# Editing a nanobody against a Parvularcula SCP2 domain

The starting design is a 124-residue nanobody (VHH) with no reliably predicted position on its target, an SCP2 domain-containing protein from Parvularcula. All structures and outcomes here are computed rather than measured, and real binding may differ.

Target: MVDEDIIDAAHTFFISSFEGVIRIEVLDATFALWIDGRGTGMPLISRDPPADLQSHFCLWRVDYIDLMPILREGARRLEASFITGRLAISGDMGVMARLEIGDG

Starting design: EVQLVESGGGVVQPGGSLRLSCAASGFTFSDYNMYWYRQAAGIERELIAAINTDGDIVYVDSVKGRFTISRDNSENTMYLQMNSLRAEDTGLYYCARRGYGRIGGLSIIEEDSWGQGTLVTVSS

In silico complex, binder last:
């Protein structure tokens, strides 16, 4: 179940545009969260795919229990989670180079 | 072969306590996130608690403060301590291995594994 806490945490983590879209596939809860960073300012966060989506997006695959610490703790936890395999990233990897992250 | 075996269910009065165990075999237990679910009659299974490989814990609101999840990686066992039990806690309790497996920093998408369940009945 997606609750308000994960959306709030995502808003604190994704603080600026990054010229792309991230789809976070939350495997242990069987849902996805979409981060649309194509505009200006704060990314749009939704359970629904963004309008006018192109064929490419950055895909995050992660369990809910691992995602919450990432969103709350920021870049250090993101790096640790990727290195240890808790977070798998694929697709439009260029997004990751443009991503600016809030500290939790 | 992945196997999850729950135990510790039973009949208890409201306000009582039970401790559930989930014995795991057939995989490296310490590499996986582990989950407790429950299923009341006529309802889909619902998550109640989860614990990741670092010991981070999630509870649903209805059990916070009453239930405690823990794991003992040396015994390949997960536990659920249930206190202050209520009639609405009645149901079949399952442990599960879900989500990614972790092998040396490599994420592996695997099918969910479930135990057979242990029955908890809370009644006067």
């Amino acid at each position: 179940m997606v609750d308000e806490d994960i959306i709030d945490a995502a808003h604190t983590f994704f603080i600026s545009s990054f010229e792309g879209v991230i789809r976070i596939e939350v495997l242990d809860a069987t849902f996805a969260l979409w981060i649309d960073g194509r505009g200006t300012g704060m990314p749009l966060i939704s359970r629904d795919p963004p309008a006018d989506l192109q064929s490419h997006f950055c895909l995050w695959r992660v369990d809910y229990i691992d995602l919450m610490p990432i969103l709350r703790e920021g870049a250090r936890r993101l790096e640790a989670s990727f290195i240890t395999g808790r977070l798998a990233i694929s697709g439009d990897m260029g997004v990751m180079a443009r991503l600016e992250i809030g500290d939790g | 072969e992945v196997q999850l075996v729950e135990s510790g269910g039973g009949v208890v009065q409201p306000g009582g306590s039970l401790r559930l165990s989930c014995a795991a075999s057939g995989f490296t237990f310490s590499d996986y996130n582990m989950y407790w679910y429950r299923q009341a009659a006529g309802i889909e299974r619902e998550l109640i608690a989860a614990i990741n490989t670092d010991g981070d814990i999630v509870y649903v609101d209805s059990v916070k403060g009453r239930f405690t999840i823990s794991r003992d990686n040396s015994e390949n066992t997960m536990y659920l301590q249930m206190n202050s039990l209520r009639a609405e806690d009645t149901g079949l309790y399952y442990c599960a291995r879900r989500g990614y497996g972790r092998i040396g920093g490599l994420s592996i998408i695997e099918e969910d594994s479930w135990g057979q369940g242990t029955l908890v009945t809370v009644s006067s």

Numbering runs sequentially along each chain, without an antibody scheme. Each variant is made from, and compared with, the best design so far, called the template.

## The binder's three loops

The prediction for Leu106Met/Glu110Gly is that binding goes down. These edits make one CDR3 side chain more flexible and remove another's charge. Neither design docks convincingly, so contacts cannot explain the loss.

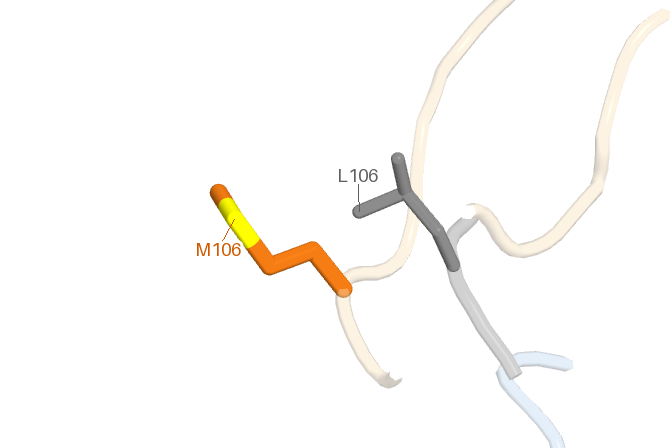
Leu106Met, with the old side chain gray and the new one orange; target residues, blue in close-ups, are too distant to appear. The close-ups each come from a single predicted structure, whose polar contacts are dashed; only those that persist from model to model count as bonds in the text.

Given Asn33Lys/Asn52Met, the model expects diminished binding. Short polar side chains in CDR1 and CDR2 become longer, one positive and one hydrophobic, and the binder's placement stays uncertain.

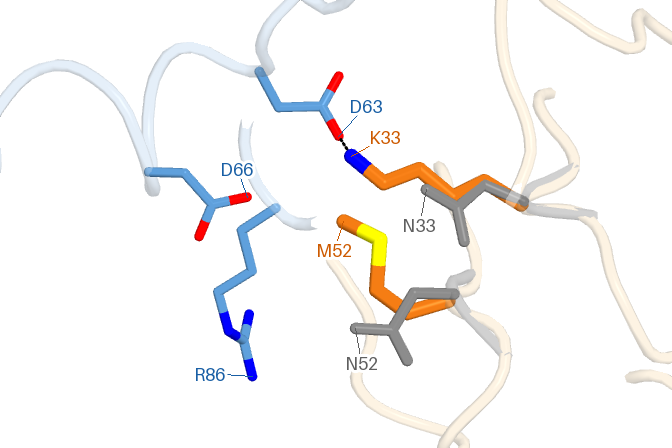
Asn33Lys/Asn52Met, with the old binder overlaid on the new pose, beside target Asp63, Asp66 and Arg86.

Under Asn33Lys/Ile57Phe, predicted binding is worse. The same CDR1 lysine, now paired with an aromatic ring in CDR2, again yields no dependable interface to interpret.

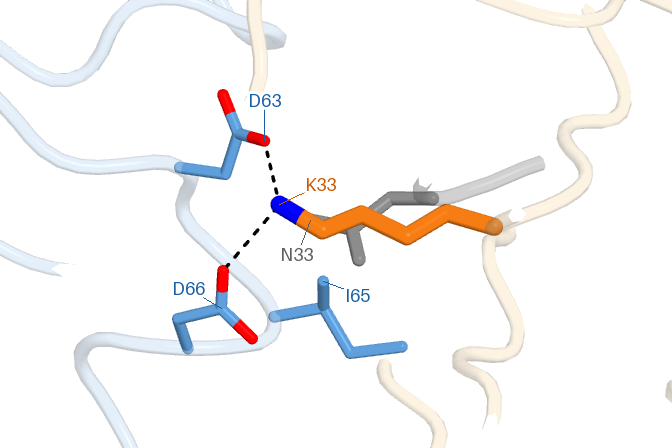
Asn33Lys with target Asp63, Ile65 and Asp66.

In the Asp54Leu/Arg98Asn variant, the binder's modelled hold is weaker. CDR2 loses a negative charge and CDR3 a positive one, with the docking still unresolved.

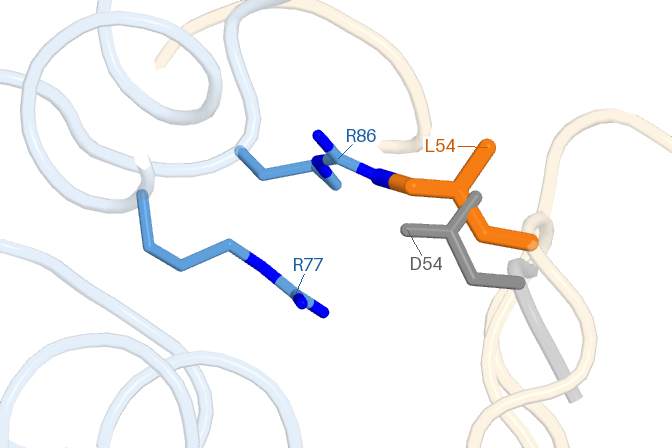
Asp54Leu with target Arg77 and Arg86.

For Leu106Met/Asp112Leu, computed binding is sharply up, and this becomes the template. The binder now takes a defined position, yet neither CDR3 residue touches the target consistently. An indirect effect on loop shape is possible. Met106 also appeared in the first, weaker variant, but neither edit is tested alone, so the credit belongs to the pair.

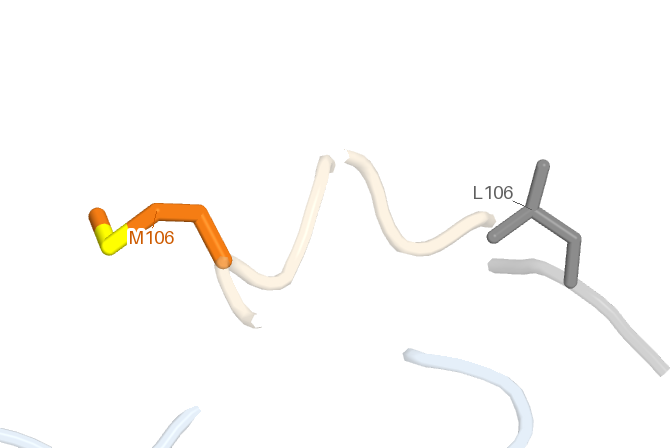
Leu106Met, with the old binder overlaid on the new pose and no target residue close enough to draw.

## Around the target's Asp63 and Asp66

Given Val58Met/Tyr100Thr, expected binding is diminished. In CDR2, Met58 keeps valine's packing against target Tyr64 and Ile65. In CDR3, Tyr100 hydrogen-bonds to target Asp63 and lies against Gly85 and Arg86, whereas threonine retains only Arg86. Its shorter reach is a likely cost, even though binder Arg98 gains contact with target Leu27.

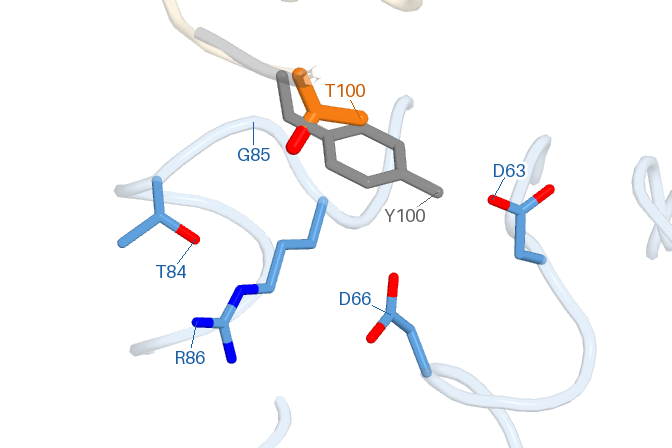
Tyr100Thr with target Asp63, Asp66, Thr84, Gly85 and Arg86.

Under Arg98Lys/Tyr100Ala, predicted binding is far worse. Both original CDR3 residues engage target Asp63, the arginine through a salt bridge, and without them the binder has no reliable placement. Lysine keeps the charge but lacks arginine's flat array of hydrogen-bond donors, while alanine removes the ring. Either could matter.

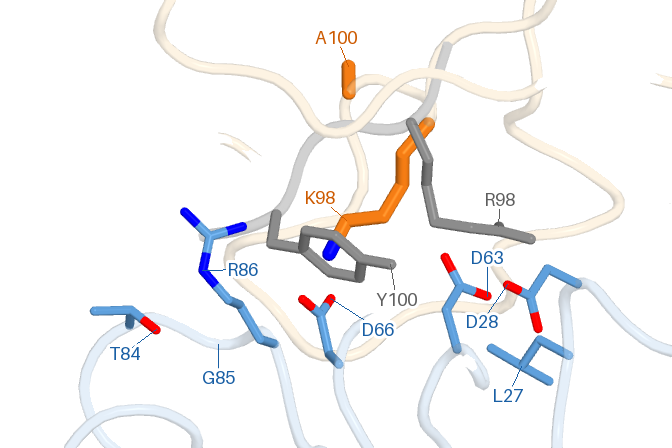
Arg98Lys/Tyr100Ala overlaid on the template's pose, with target Leu27, Asp28, Asp63, Gly85 and Arg86.

In the Asn52Leu/Arg98Phe variant, the computed hold is much weaker. Binder Asn52 hydrogen-bonds to target Asp66 and the Ile65 backbone, and Arg98 pairs with target Asp63. The hydrophobic replacements can do neither, which may be why the binder relocates: Leu52 meets target Arg77 and Ala80, and Phe98 meets target Glu79 and Ile83.

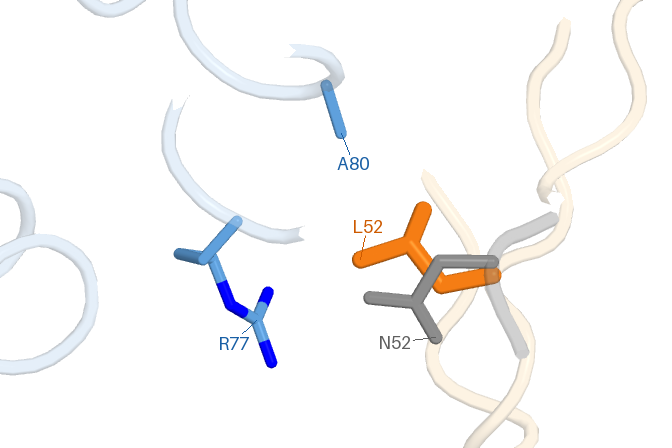
Asn52Leu, with the old binder overlaid on the new pose, beside target Arg77 and Ala80.

The forecast for Asp56Arg/Ser107Ile has binding steeply down. In CDR2, Asp56 pairs with target Arg77 while sitting near like-charged Glu73. Arginine reverses this, so one repulsion remains. In CDR3, Ile107 trades serine's contacts with target Ala88 and the Leu87 backbone for packing against Gly85. Binder Asn52 also loses both hydrogen bonds, suggesting that the disturbance spreads.

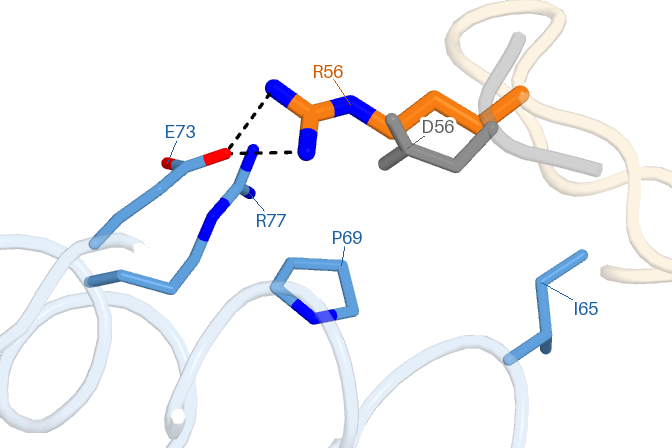
Asp56Arg with target Ile65, Pro69, Glu73 and Arg77.

Given Arg98Lys/Ile109Glu, the model expects greatly diminished binding, and it no longer settles on a position. In CDR3, Ile109 rests against target Leu27, Arg61 and Ala88. Glutamate could in principle pair with that arginine, but burying a charge is costly, and the salt bridge to target Asp63 may suffer from the lysine too.

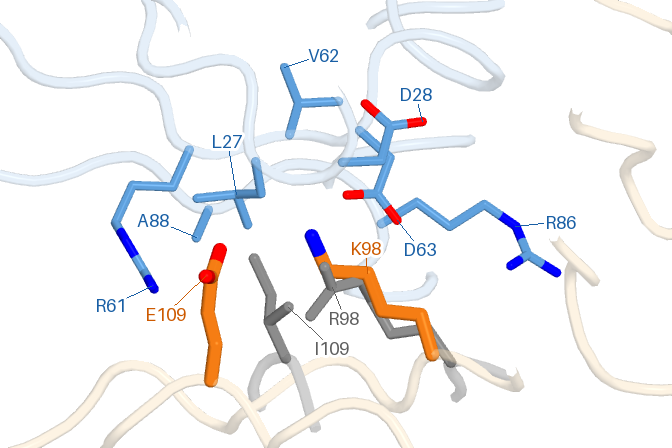
Arg98Lys/Ile109Glu overlaid on the template's pose, with target Leu27, Arg61, Asp63 and Ala88.

Under Asn33Asp/Tyr59Trp, modelled binding is worse. Binder Asn33 hydrogen-bonds to target Asp66, and aspartate puts a like charge there instead. It gains a salt bridge to target Arg86, but binder Asn52 and Thr53 lose their hydrogen bonds, so one new pair seems poor payment for a network. Position 59 in CDR2 has little contact either way.

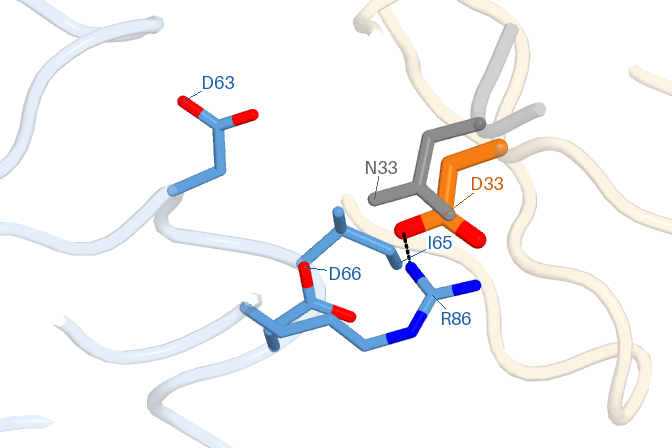
Asn33Asp with target Asp63, Ile65, Asp66 and Arg86.

In the Arg98Tyr/Gly101Tyr variant, the predicted hold is far weaker, and the docking becomes uncertain. Tyr98 cannot form the salt bridge to target Asp63. Binder Gly101 only grazes target Thr84 and Gly85, so a ring there might crowd them or restrict CDR3.

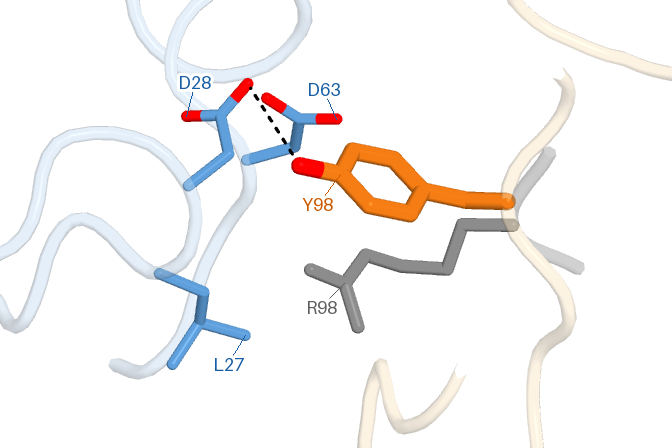
Arg98Tyr with target Leu27, Asp28 and Asp63.

## The target's Leu27 loop and Ile65 helix

For Ile51Leu/Ile109Thr, expected binding is down. Position 51 in CDR2 just brushes target Ile65 with either side chain. Thr109 keeps target Leu27 but loses Arg61 and Ala88, which suggests that a larger hydrophobic residue suits this spot, consistent with the glutamate variant.

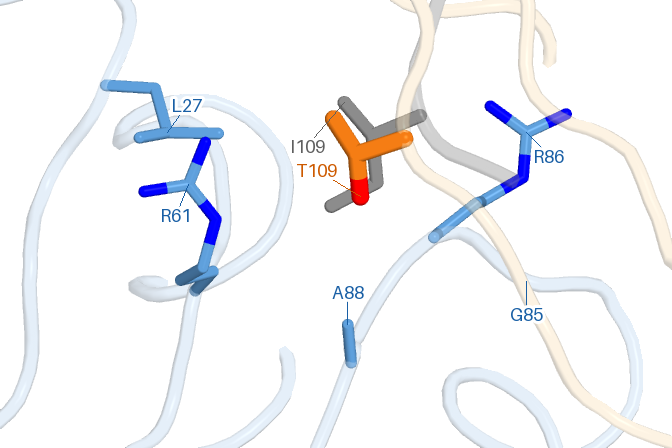
Ile109Thr with target Leu27, Arg61, Gly85, Arg86 and Ala88.

Given Ala50Tyr/Ile108Phe, computed binding is greatly diminished, with no clear placement. Ala50 in CDR2 sits against target Ile65, probably leaving little room for a ring. Ile108 in CDR3 hardly reaches target Gly85, though enlarging it could also contribute.

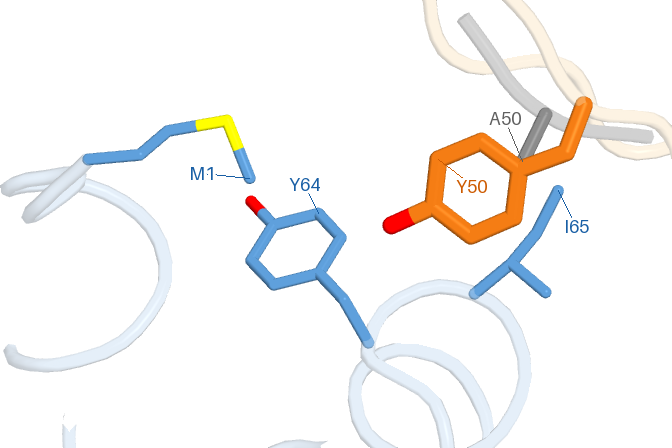
Ala50Tyr with target Met1, Tyr64 and Ile65.

Under Val58Ile/Tyr100Leu, predicted binding is much worse. Ile58 preserves the packing against target Tyr64 and Ile65, but Leu100, like threonine, keeps only target Arg86. Binder Tyr35 and Tyr37 also let go of target Asp28. New CDR3 hydrogen bonds to the target backbone at Phe82 and Ile83 apparently do not compensate.

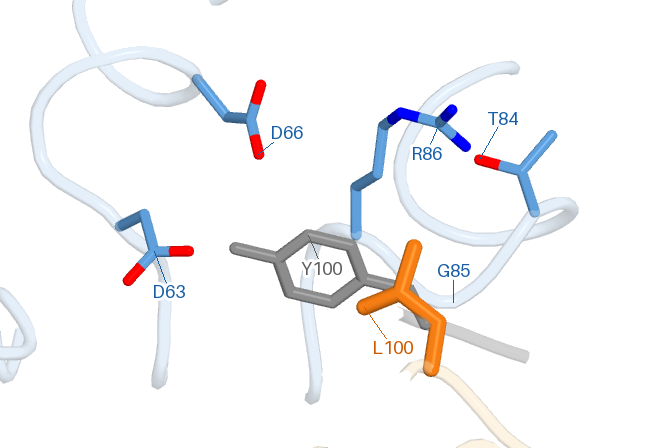
Tyr100Leu with target Asp63, Asp66, Thr84, Gly85 and Arg86.

In the Tyr35Leu/Gly101Ser variant, the modelled hold is stronger, and both edits join the template. Leu35 in CDR1 keeps target Asp28 while giving up tyrosine's contacts with Asp63 and Ile65, including a hydrogen bond. Ser101, like glycine, skims target Thr84 and Gly85. Elsewhere, Ile109 loses target Ala88, but the binder's framework reaches target Asp3, through packing by Asp61 and a salt bridge from Lys64. A small shift in seating may explain a gain that the local contacts do not.

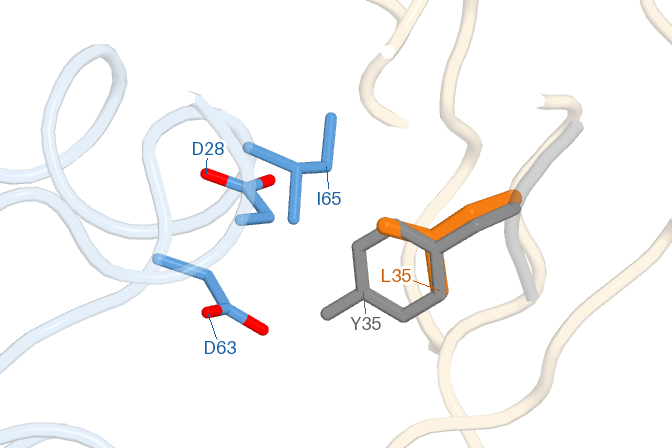
Tyr35Leu with target Asp28, Asp63 and Ile65.

The prediction for Asp56Ile/Arg98Asn puts binding far down. The edits remove salt bridges to target Arg77 and Asp63 respectively, and losing both anchors plausibly explains why the binder no longer docks reliably.

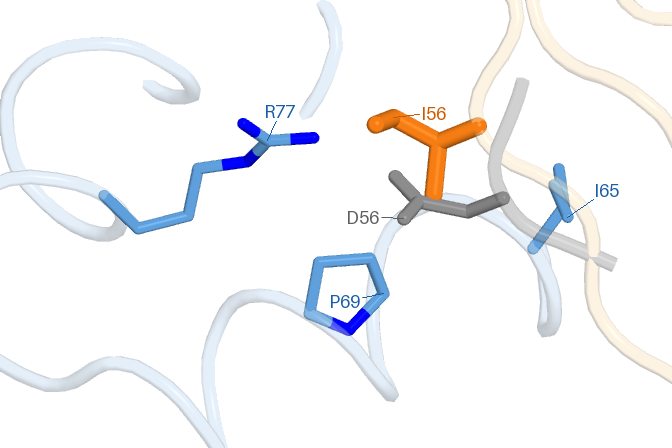
Asp56Ile with target Ile65, Pro69 and Arg77.

Given Ala50Trp/Arg98His, the model expects severely diminished binding and finds no trustworthy position. Tryptophan probably crowds target Ile65, while histidine, shorter than arginine and mostly neutral, is likely a poorer partner for target Asp63.

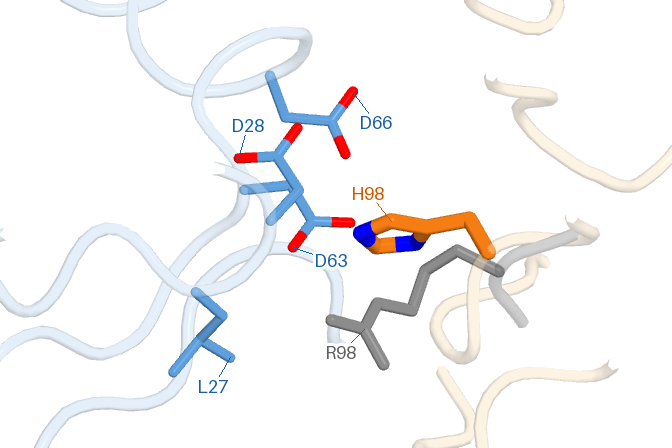
Arg98His overlaid on the template's pose, with target Leu27, Asp28, Asp63 and Asp66.

## What the interface asks of a binder

The best design is Tyr35Leu/Gly101Ser/Leu106Met/Asp112Leu. It has a confidently modelled interface and far better predicted binding than the start.

Final design: EVQLVESGGGVVQPGGSLRLSCAASGFTFSDYNMLWYRQAAGIERELIAAINTDGDIVYVDSVKGRFTISRDNSENTMYLQMNSLRAEDTGLYYCARRGYSRIGGMSIIEELSWGQGTLVTVSS

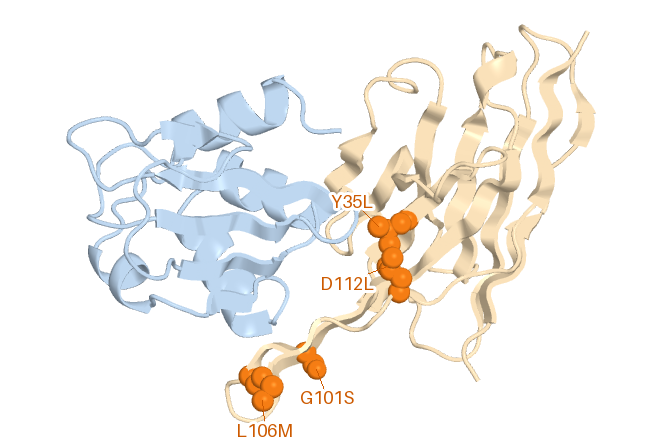
The final complex, with the target pale blue, the binder pale orange and Tyr35Leu/Gly101Ser/Leu106Met/Asp112Leu as orange spheres.

The predictions favor a polar center: binder Arg98 against target Asp63, and neutral hydrogen-bonding asparagines at 33 and 52 against target Asp66. Beside these, binder Thr53 bonds to target Arg86, and aspartates at 54 and 56 pair with target Arg77.

Around that center, they favor close packing. Small Ala50 and aliphatic Val58 fit the target's Ile65 helix, Tyr100 covers target Gly85 and Arg86, and hydrophobic Ile109 meets target Leu27 and Arg61. Binder Arg102 holds the target's Phe82 region, Leu35 and Tyr37 meet target Asp28, and framework Lys64 pairs with target Asp3 and Asp5. The Met106 and Leu112 pair is worth keeping despite having no steady contact.

Because every edit comes paired with another, rules for single positions remain inferences. Still, the predictions argue against replacing binder Arg98, even with lysine, and against rings at 50, smaller nonaromatic residues at 100, polar residues at 109, or a negative charge beside target Asp66.